# Reading a nanobody interface on a hydrogenase chaperone

Target, a HypC/HybG/HupF family hydrogenase formation chaperone from Pseudomonadota: MCLAVPAQIISLDGTLAVAEMSGVKKQIDVTLTPEVVPGDWVVVHVGYALQRIDPLKAQETLAAMRTAGNLGSDAMAAS

Starting binder, a nanobody: QVQLQESGGGLVQAGGSLRLSCAASGRTDSTLGTGWFRQAPGKEREFVAAITSIFGFTNYADSVKGRFTISRDNAKNTVYLQMNSLKPEDTAVYYCAAAQPDRGKIKWLYWGQGTQVTVSS

Backbone model:
Amino acid sequence: MCLAVPAQIISLDGTLAVAEMSGVKKQIDVTLTPEVVPGDWVVVHVGYALQRIDPLKAQETLAAMRTAGNLGSDAMAAS
Amino acid sequence: QVQLQESGGGLVQAGGSLRLSCAASGRTDSTLGTGWFRQAPGKEREFVAAITSIFGFTNYADSVKGRFTISRDNAKNTVYLQMNSLKPEDTAVYYCAAAQPDRGKIKWLYWGQGTQVTVSS
């Protein structure tokens, strides 16, 4: 398991966001990444966004997870 | 119950550099992140950079990415903002802030007094 998982911001409400991680929507706290907007990618640890990352970095991270872990989650990078 | 003291501001010519410091004291063990914000006259306060206490992840506003670097010295409870390639539009009062849990939410609860940075042409 990776230390932090890439997620895409779907919507924001104050310091809370809905993010999509591996095809599942979850609520996360974005207080520490206050510039993020919907569409941005972040790394998430224990329910907190720790760093905004660009889409290419997110793709690299997801690809590395597939390579390292014989993945069965083909929808992980979708939508 | 955290006190933040900024220092290092001043007047600098465009293209120059400054290093801001934010010394923290008090009950800092609950701080989850330390950040820099800035406010120019007539504008809203904007995020500049932040560093997390856990793992030291950094985040930057697009306008400063590649020019500014945030770092932390845990032994001194001090966070630094190295500002390179300064532009006149970087002119602002820079505030240090600490994020802590407050009633189950993370908030930028504590703020310094601010330090003026002026970048001349």

Residues are numbered sequentially along each chain as shown. Structures and verdicts alike are computed: binding is predicted by scoring modelled interfaces, and nothing here is measured.

## The site

The target offers strand residues L16, D29, V43, H45, Y48, L50, Q51 and R52, and loop residues A4, T15 and T31 to E35. Much of this is greasy, with polar edges and two charges to respect, E35 and R52.

In the starting binder, CDR2 residues T52, F55 and F57 lie against the target's L50, with F55 also reaching L3 and H45. T58 and N59 hydrogen-bond to Q51 and R52. In CDR3, I106 nestles among D29, T31 and Y48, and W108 covers T31 and L32. Framework residue F47 rests on P34 and E35, while D62 forms a salt bridge with R52.

## CDR1 and CDR3 near the target's T31 and L32

The first design makes two changes to the starting binder, L32→W in CDR1 and I106→Y in CDR3. The binder's L32 only grazes the target's L32; I106 sits against D29, T31 and Y48, and its backbone hydrogen-bonds to T31. If both changes were made, would you call the result a stronger or weaker binder?

Weaker, by prediction, so the starting binder remains the running best. The model does not place this variant reliably, so its new contacts cannot be read. Two larger aromatic rings may be too bulky here, but the pair cannot be separated.

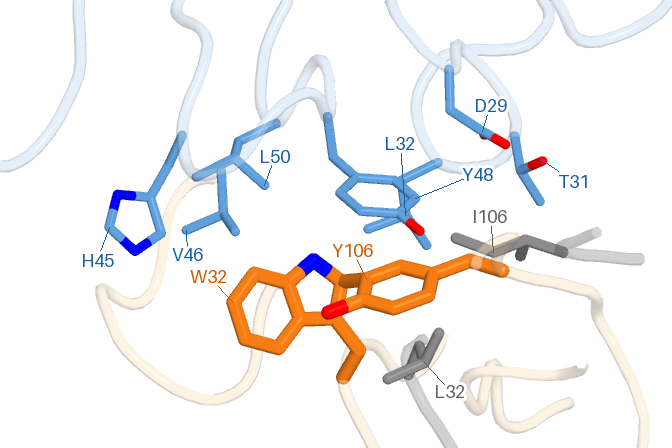
Close-up of I106→Y and L32→W, old side chains gray, new ones orange and target residues blue, including D29, T31, L32 and Y48. Dashes in these pictures mark polar contacts in a single prediction; the discussion ignores those that don't recur across predictions.

Now take K105→R in CDR3. K105 has no lasting contact with the target. State whether this change is favourable or unfavourable for binding.

Favourable, according to the prediction, and R105 joins the running best. The arginine lies against the target's L16, and neighbouring I106 gains a backbone hydrogen bond to D29, though F55 lets go of L3. Arginine's long side chain probably offers more surface to L16 while keeping the positive charge.

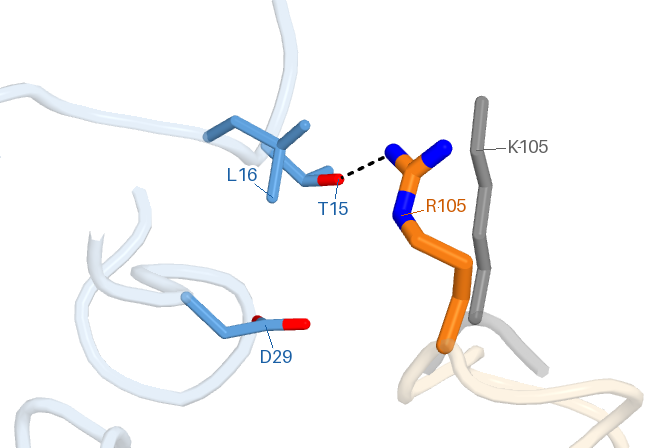
Close-up of K105→R with target residues T15, L16 and D29.

The next design combines G33→I in CDR1 with A99→L in CDR3. Both old residues are small and just brush the target's L32. Is it true that these changes would leave binding to the target unaffected?

No, binding is predicted to drop sharply, and the running best stays as it was. The model gives no trustworthy placement for the variant. A likely reason is size: two bulky side chains replace two of the smallest. Which one does more harm is unknown.

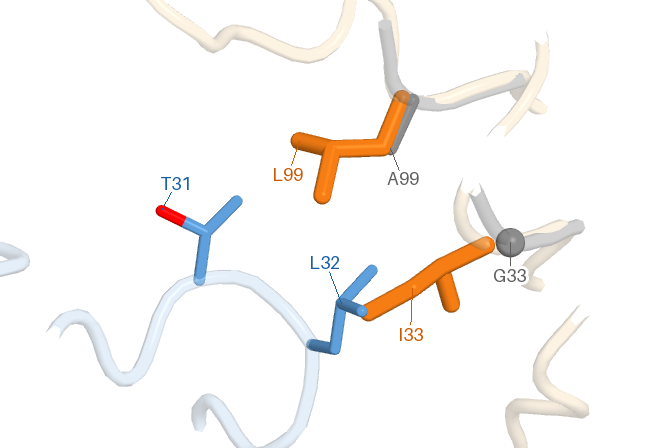
Close-up of G33→I and A99→L, laid onto the earlier design's pose, with target residues T31 and L32.

## CDR2 against the target's strands

This design pairs F55→Y with N59→E. F55 leans on H45. N59 touches T33 and Q51, and its side chain hydrogen-bonds to E35 and to the backbone of R52. If both were made, would you call the result a stronger or weaker binder?

Much weaker, the model predicts, and neither change is kept. Again the variant's pose is too uncertain to read. Placing a glutamate where N59 met E35 probably brings two negative charges together, but F55→Y may share the blame.

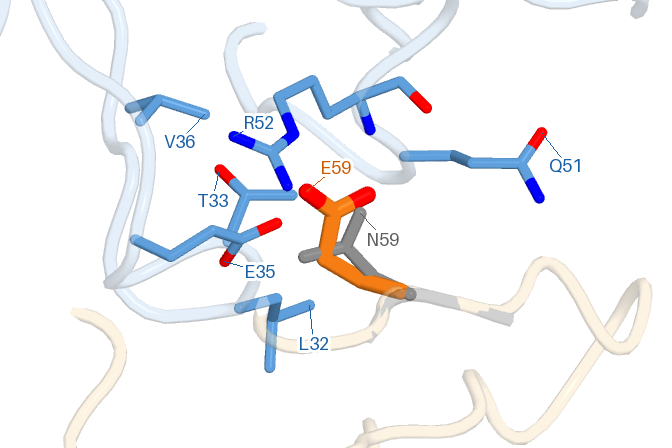
Close-up of N59→E, laid onto the earlier design's pose, with target residues including T33, E35, Q51 and R52.

Consider F57→Y alone. F57 lies over L50 and Q51. State whether it is favourable or unfavourable for binding.

Neither; it is predicted to be about neutral, and F57 stays in the running best. Y57 keeps both partners and adds V43. Tyrosine retains the aromatic ring, which may be why so little shifts.

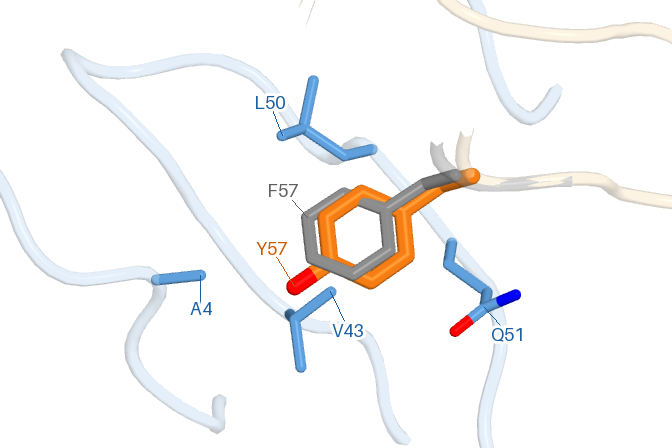
Close-up of F57→Y with target residues A4, V43, L50 and Q51.

## CDR2 and CDR3 together

Here A50→L in CDR2 comes with R105→Y in CDR3. A50 hardly meets the target's L32, while R105 rests on L16. Is it true that these changes would leave binding to the target unaffected?

No, binding is predicted to rise, and both changes enter the running best. L50 of the binder now covers the target's L32 and P34, and Y105 still meets L16. There are costs: Y60 and W108 each lose a hydrogen bond, and D62 comes near the like-charged E35. The added greasy surface at position 50 is a plausible source of the gain, though it is not isolated.

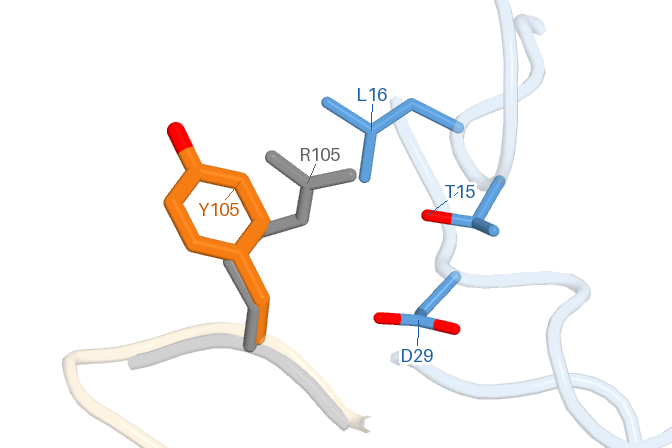
Close-up of R105→Y with target residues T15, L16 and D29.

The next design makes P101→F and turns Y105→R, both in CDR3. P101 has no steady partner; Y105 sits on L16. If both were made, would you call the result a stronger or weaker binder?

Stronger, by prediction, so F101 and R105 are carried forward. F101 settles on Y48 and R105 keeps L16, while the binder's L32 loses Y48 and F55 loses H45. Aromatic F101 meeting aromatic Y48 may help, but the two changes share the credit.

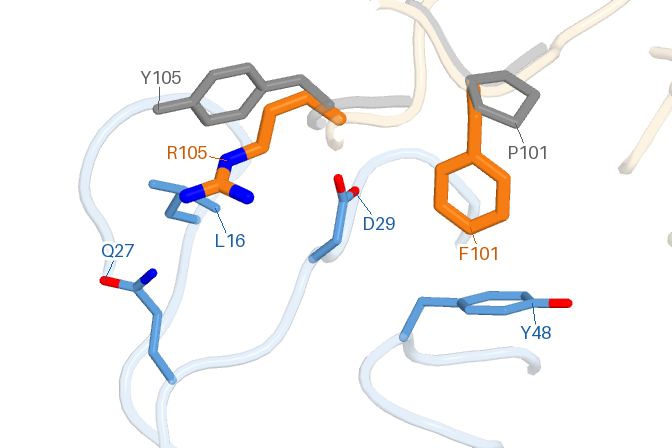
Close-up of Y105→R and P101→F with target residues L16, Q27, D29 and Y48.

Now F57→Y returns, joined by T58→Y. F57 covers L50 and Q51; T58 hydrogen-bonds to Q51 through its backbone. State whether the pair is favourable or unfavourable for binding.

Unfavourable, in the model's estimate, so both are dropped. Yet Y57 adds V43, Y58 keeps the backbone bond and F55 regains H45. The contacts do not explain the loss. Since F57→Y alone looked neutral in an earlier background, suspicion falls on the bulkier Y58.

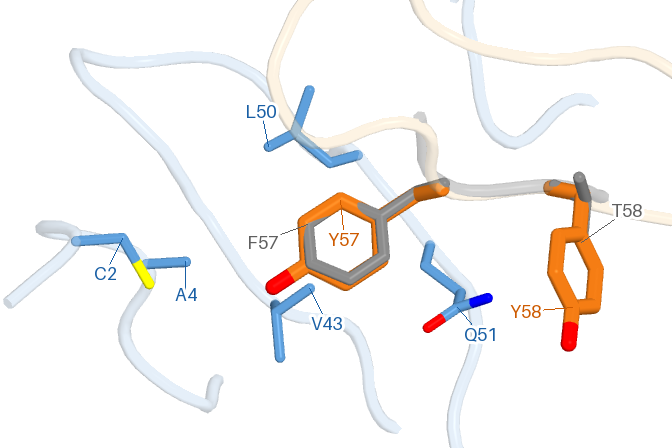
Close-up of F57→Y and T58→Y with target residues including V43, L50 and Q51.

What if F57→Y is paired with F55→G instead? F55 touches L50, and F57 touches L50 and Q51. Is it true that these changes would leave binding to the target unaffected?

No, binding is predicted to rise, and G55 and Y57 join the running best. G55 has no steady contact, while Y57 reaches V43, L50 and Q51. Losing a contact does not obviously explain a gain; perhaps removing the bulky F55 relieves crowding. The pair is credited together.

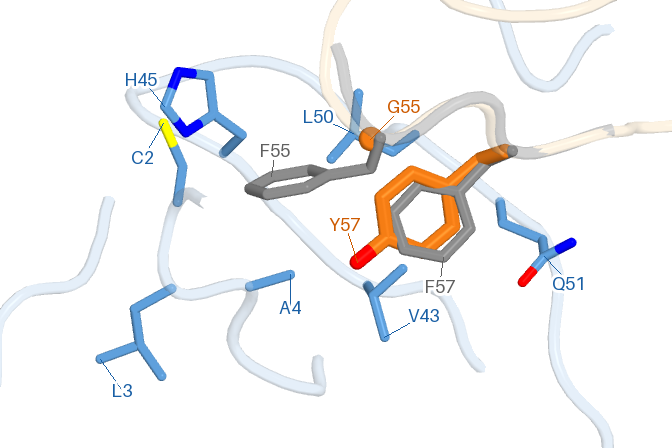
Close-up of F57→Y and F55→G with target residues including V43, H45, L50 and Q51.

## All three loops around the target's L32 and Y48

Take L32→I in CDR1. The binder's L32 sits at the fringe of the target's L32 and Y48. If this were made, would you call the result a stronger or weaker binder?

Neither; the prediction is comparable to before, and L32 stays. I32 touches the target's L32 more firmly. Swapping one greasy side chain for another of equal size plausibly changes little.

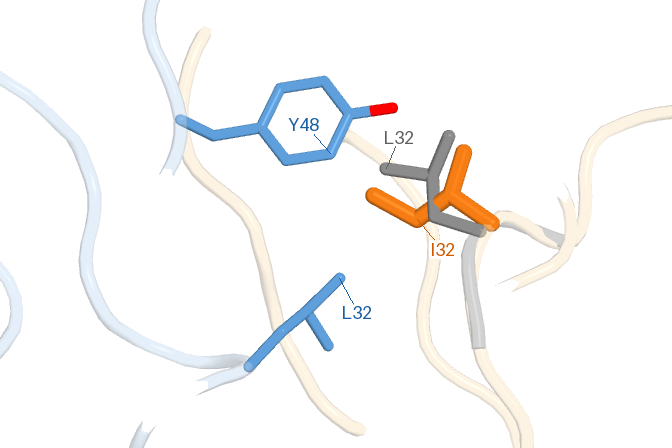
Close-up of L32→I with target residues L32 and Y48.

This design joins L50→M in CDR2 with I106→Y in CDR3. The binder's L50 covers the target's L32 and P34. I106 lies among D29, T31, L32 and Y48, with backbone hydrogen bonds to D29 and T31. State whether the pair is favourable or unfavourable for binding.

Unfavourable, and strongly so by prediction; the running best is unchanged. M50 loses P34, and Y106 keeps T31 and Y48 but loses D29 and L32. I54 also leaves H45. Some contacts appear elsewhere, including one from N59 to E35, without rescuing the score. Tyrosine's larger, more polar side chain may suit the I106 pocket poorly, but M50 is not cleared.

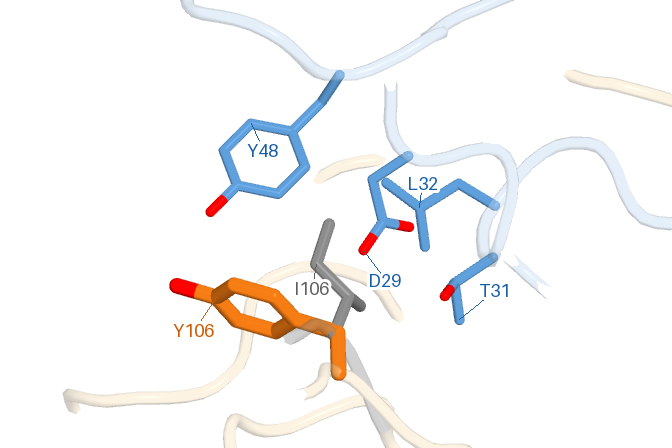
Close-up of I106→Y with target residues D29, T31, L32 and Y48.

Next, T58→Y is combined with Q100→E in CDR3. T58 offers its backbone bond to Q51; Q100 has no steady partner. Is it true that these changes would leave binding to the target unaffected?

No, binding is predicted to drop, so neither is kept. Y58 retains its backbone bond and E100 touches nothing steadily. N59 even gains E35, and D62 moves clear of it. The contacts leave the loss unexplained.

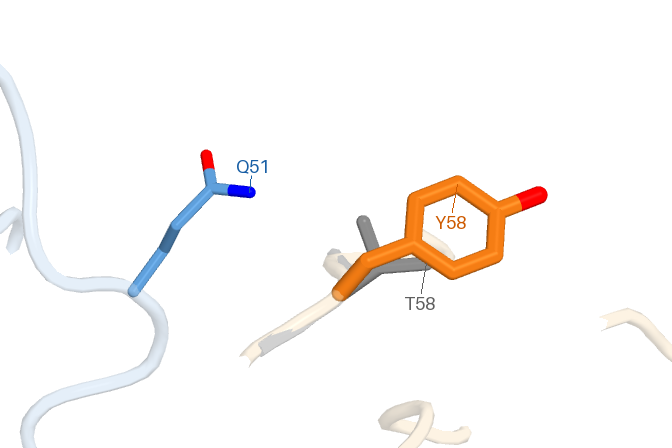
Close-up of T58→Y with target residue Q51.

Return to the binder's L32, at the fringe of the target's L32 and Y48, and make L32→T alone. If this were made, would you call the result a stronger or weaker binder?

Much weaker, the model predicts, and L32 remains. The variant has no dependable pose. Threonine is smaller and more polar, probably a poor match for greasy surroundings.

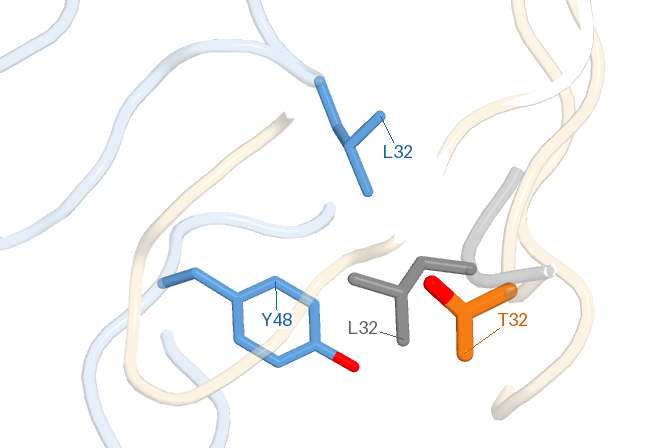
Close-up of L32→T, laid onto the earlier design's pose, with target residues L32 and Y48.

## CDR2 and CDR3 from H45 to L16

T58→Y now comes with D102→S in CDR3. T58 has its backbone bond to Q51, and D102 has no steady contact. State whether the pair is favourable or unfavourable for binding.

Unfavourable, by prediction; both are set aside. The bond to Q51 survives, S102 stays out of contact, N59 gains E35 and D62 moves away from it. Once more, the contacts give no reason.

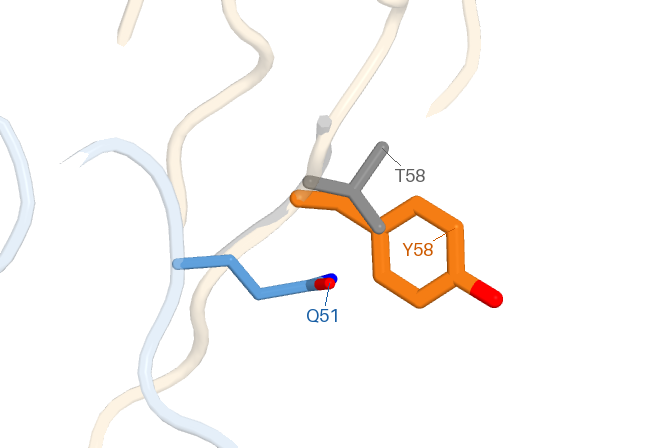
Close-up of T58→Y with target residue Q51.

In this design T58→Y accompanies I54→H. I54 rests on H45, and T58 bonds to Q51 through its backbone. Is it true that these changes would leave binding to the target unaffected?

No, binding is predicted to drop, and the running best holds. H54 finds no steady partner, T52 loses L50 and Y57 loses V43, while Y58 keeps its backbone bond. Replacing greasy isoleucine with polar histidine may contribute, alongside whatever Y58 costs.

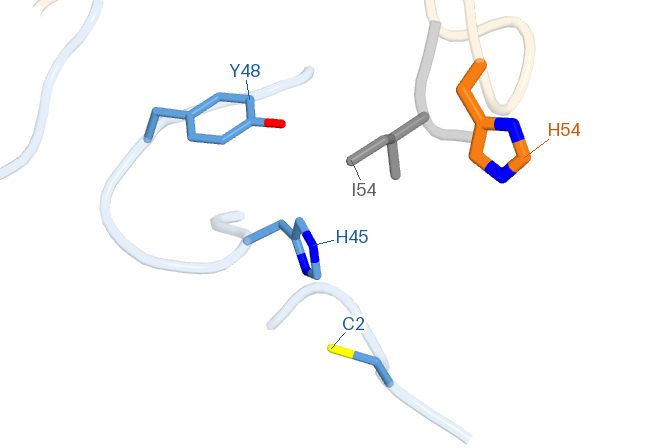
Close-up of I54→H with target residues C2, H45 and Y48.

Now try L50→A with R105→P. The binder's L50 covers the target's L32 and P34; R105 lies on L16 and hydrogen-bonds to T15. If both were made, would you call the result a stronger or weaker binder?

Weaker, by prediction, so L50 and R105 stay. A50 scarcely reaches the target's L32, and P105 merely skims D29. Both replacements are shorter, which plausibly explains the lost contacts, but their shares cannot be split.

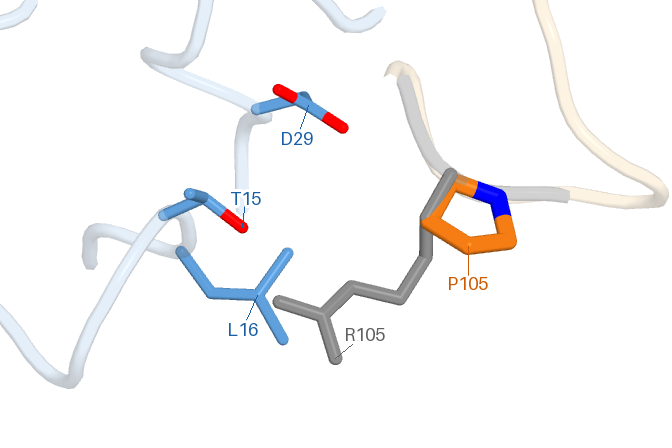
Close-up of R105→P with target residues T15, L16 and D29.

Finally for CDR2, pair Y57→T with T58→I. Y57 spans V43, L50 and Q51; T58 bonds to Q51 through its backbone. State whether the pair is favourable or unfavourable for binding.

Unfavourable, with a large predicted loss, and neither is adopted. T57 keeps Q51 and its side chain hydrogen-bonds to the backbone of L50, but V43 is lost. I58 preserves its backbone bond, while R105 loses T15. Giving up the aromatic ring is a likely cost, though I58 may add to it.

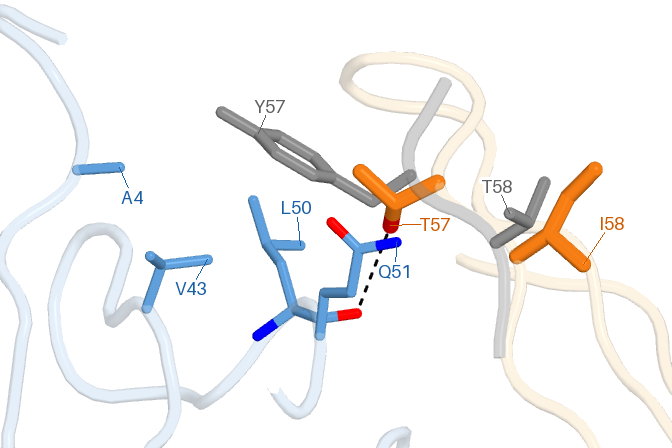
Close-up of Y57→T and T58→I with target residues A4, V43, L50 and Q51.

## The overall best

The best design carries A50→L, F55→G, F57→Y, P101→F and K105→R. It is predicted to bind far more strongly than the starting binder, with moderate confidence in its interface.

Final binder: QVQLQESGGGLVQAGGSLRLSCAASGRTDSTLGTGWFRQAPGKEREFVALITSIGGYTNYADSVKGRFTISRDNAKNTVYLQMNSLKPEDTAVYYCAAAQFDRGRIKWLYWGQGTQVTVSS

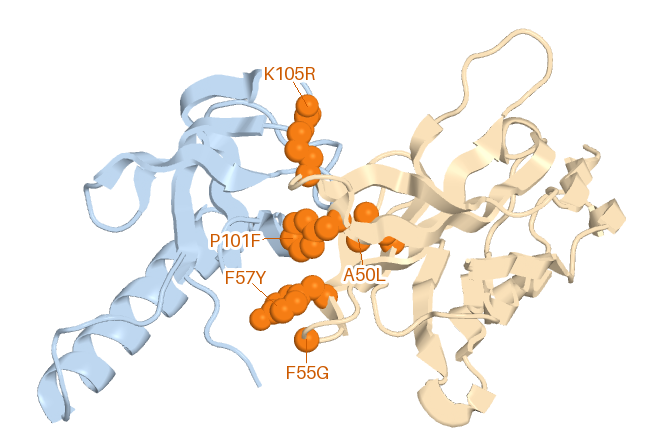
The whole final complex, target pale blue and binder pale orange, with side chains that differ from the start as orange spheres.

## What this target wants from a binder

The predictions favor greasy side chains around the target's L32, P34 and Y48. At binder position 32, leucine and isoleucine look interchangeable, while threonine fares badly. Leucine at 50 appears in the best design, and alanine or methionine there comes with losses, though always beside another change. I106 looks worth keeping, since both designs with tyrosine there score worse, again in company. F101 is promising on Y48 but untested alone.

Position 57 favors an aromatic ring against V43, L50 and Q51; phenylalanine and tyrosine look alike when swapped alone. Glycine at 55 is tolerated and perhaps helpful. At 105, arginine has the clearest support, because K105→R gains alone by reaching L16.

Some positions favor restraint. Small G33 and A99 are best left small, as far as one paired design can show. T58 is best left alone: every design that changes it is predicted to be weaker, always with a partner change, even though its backbone bond to Q51 survives. Near E35, avoid adding negative charge, as the N59→E pairing suggests, and keep D62 available for its salt bridge with R52.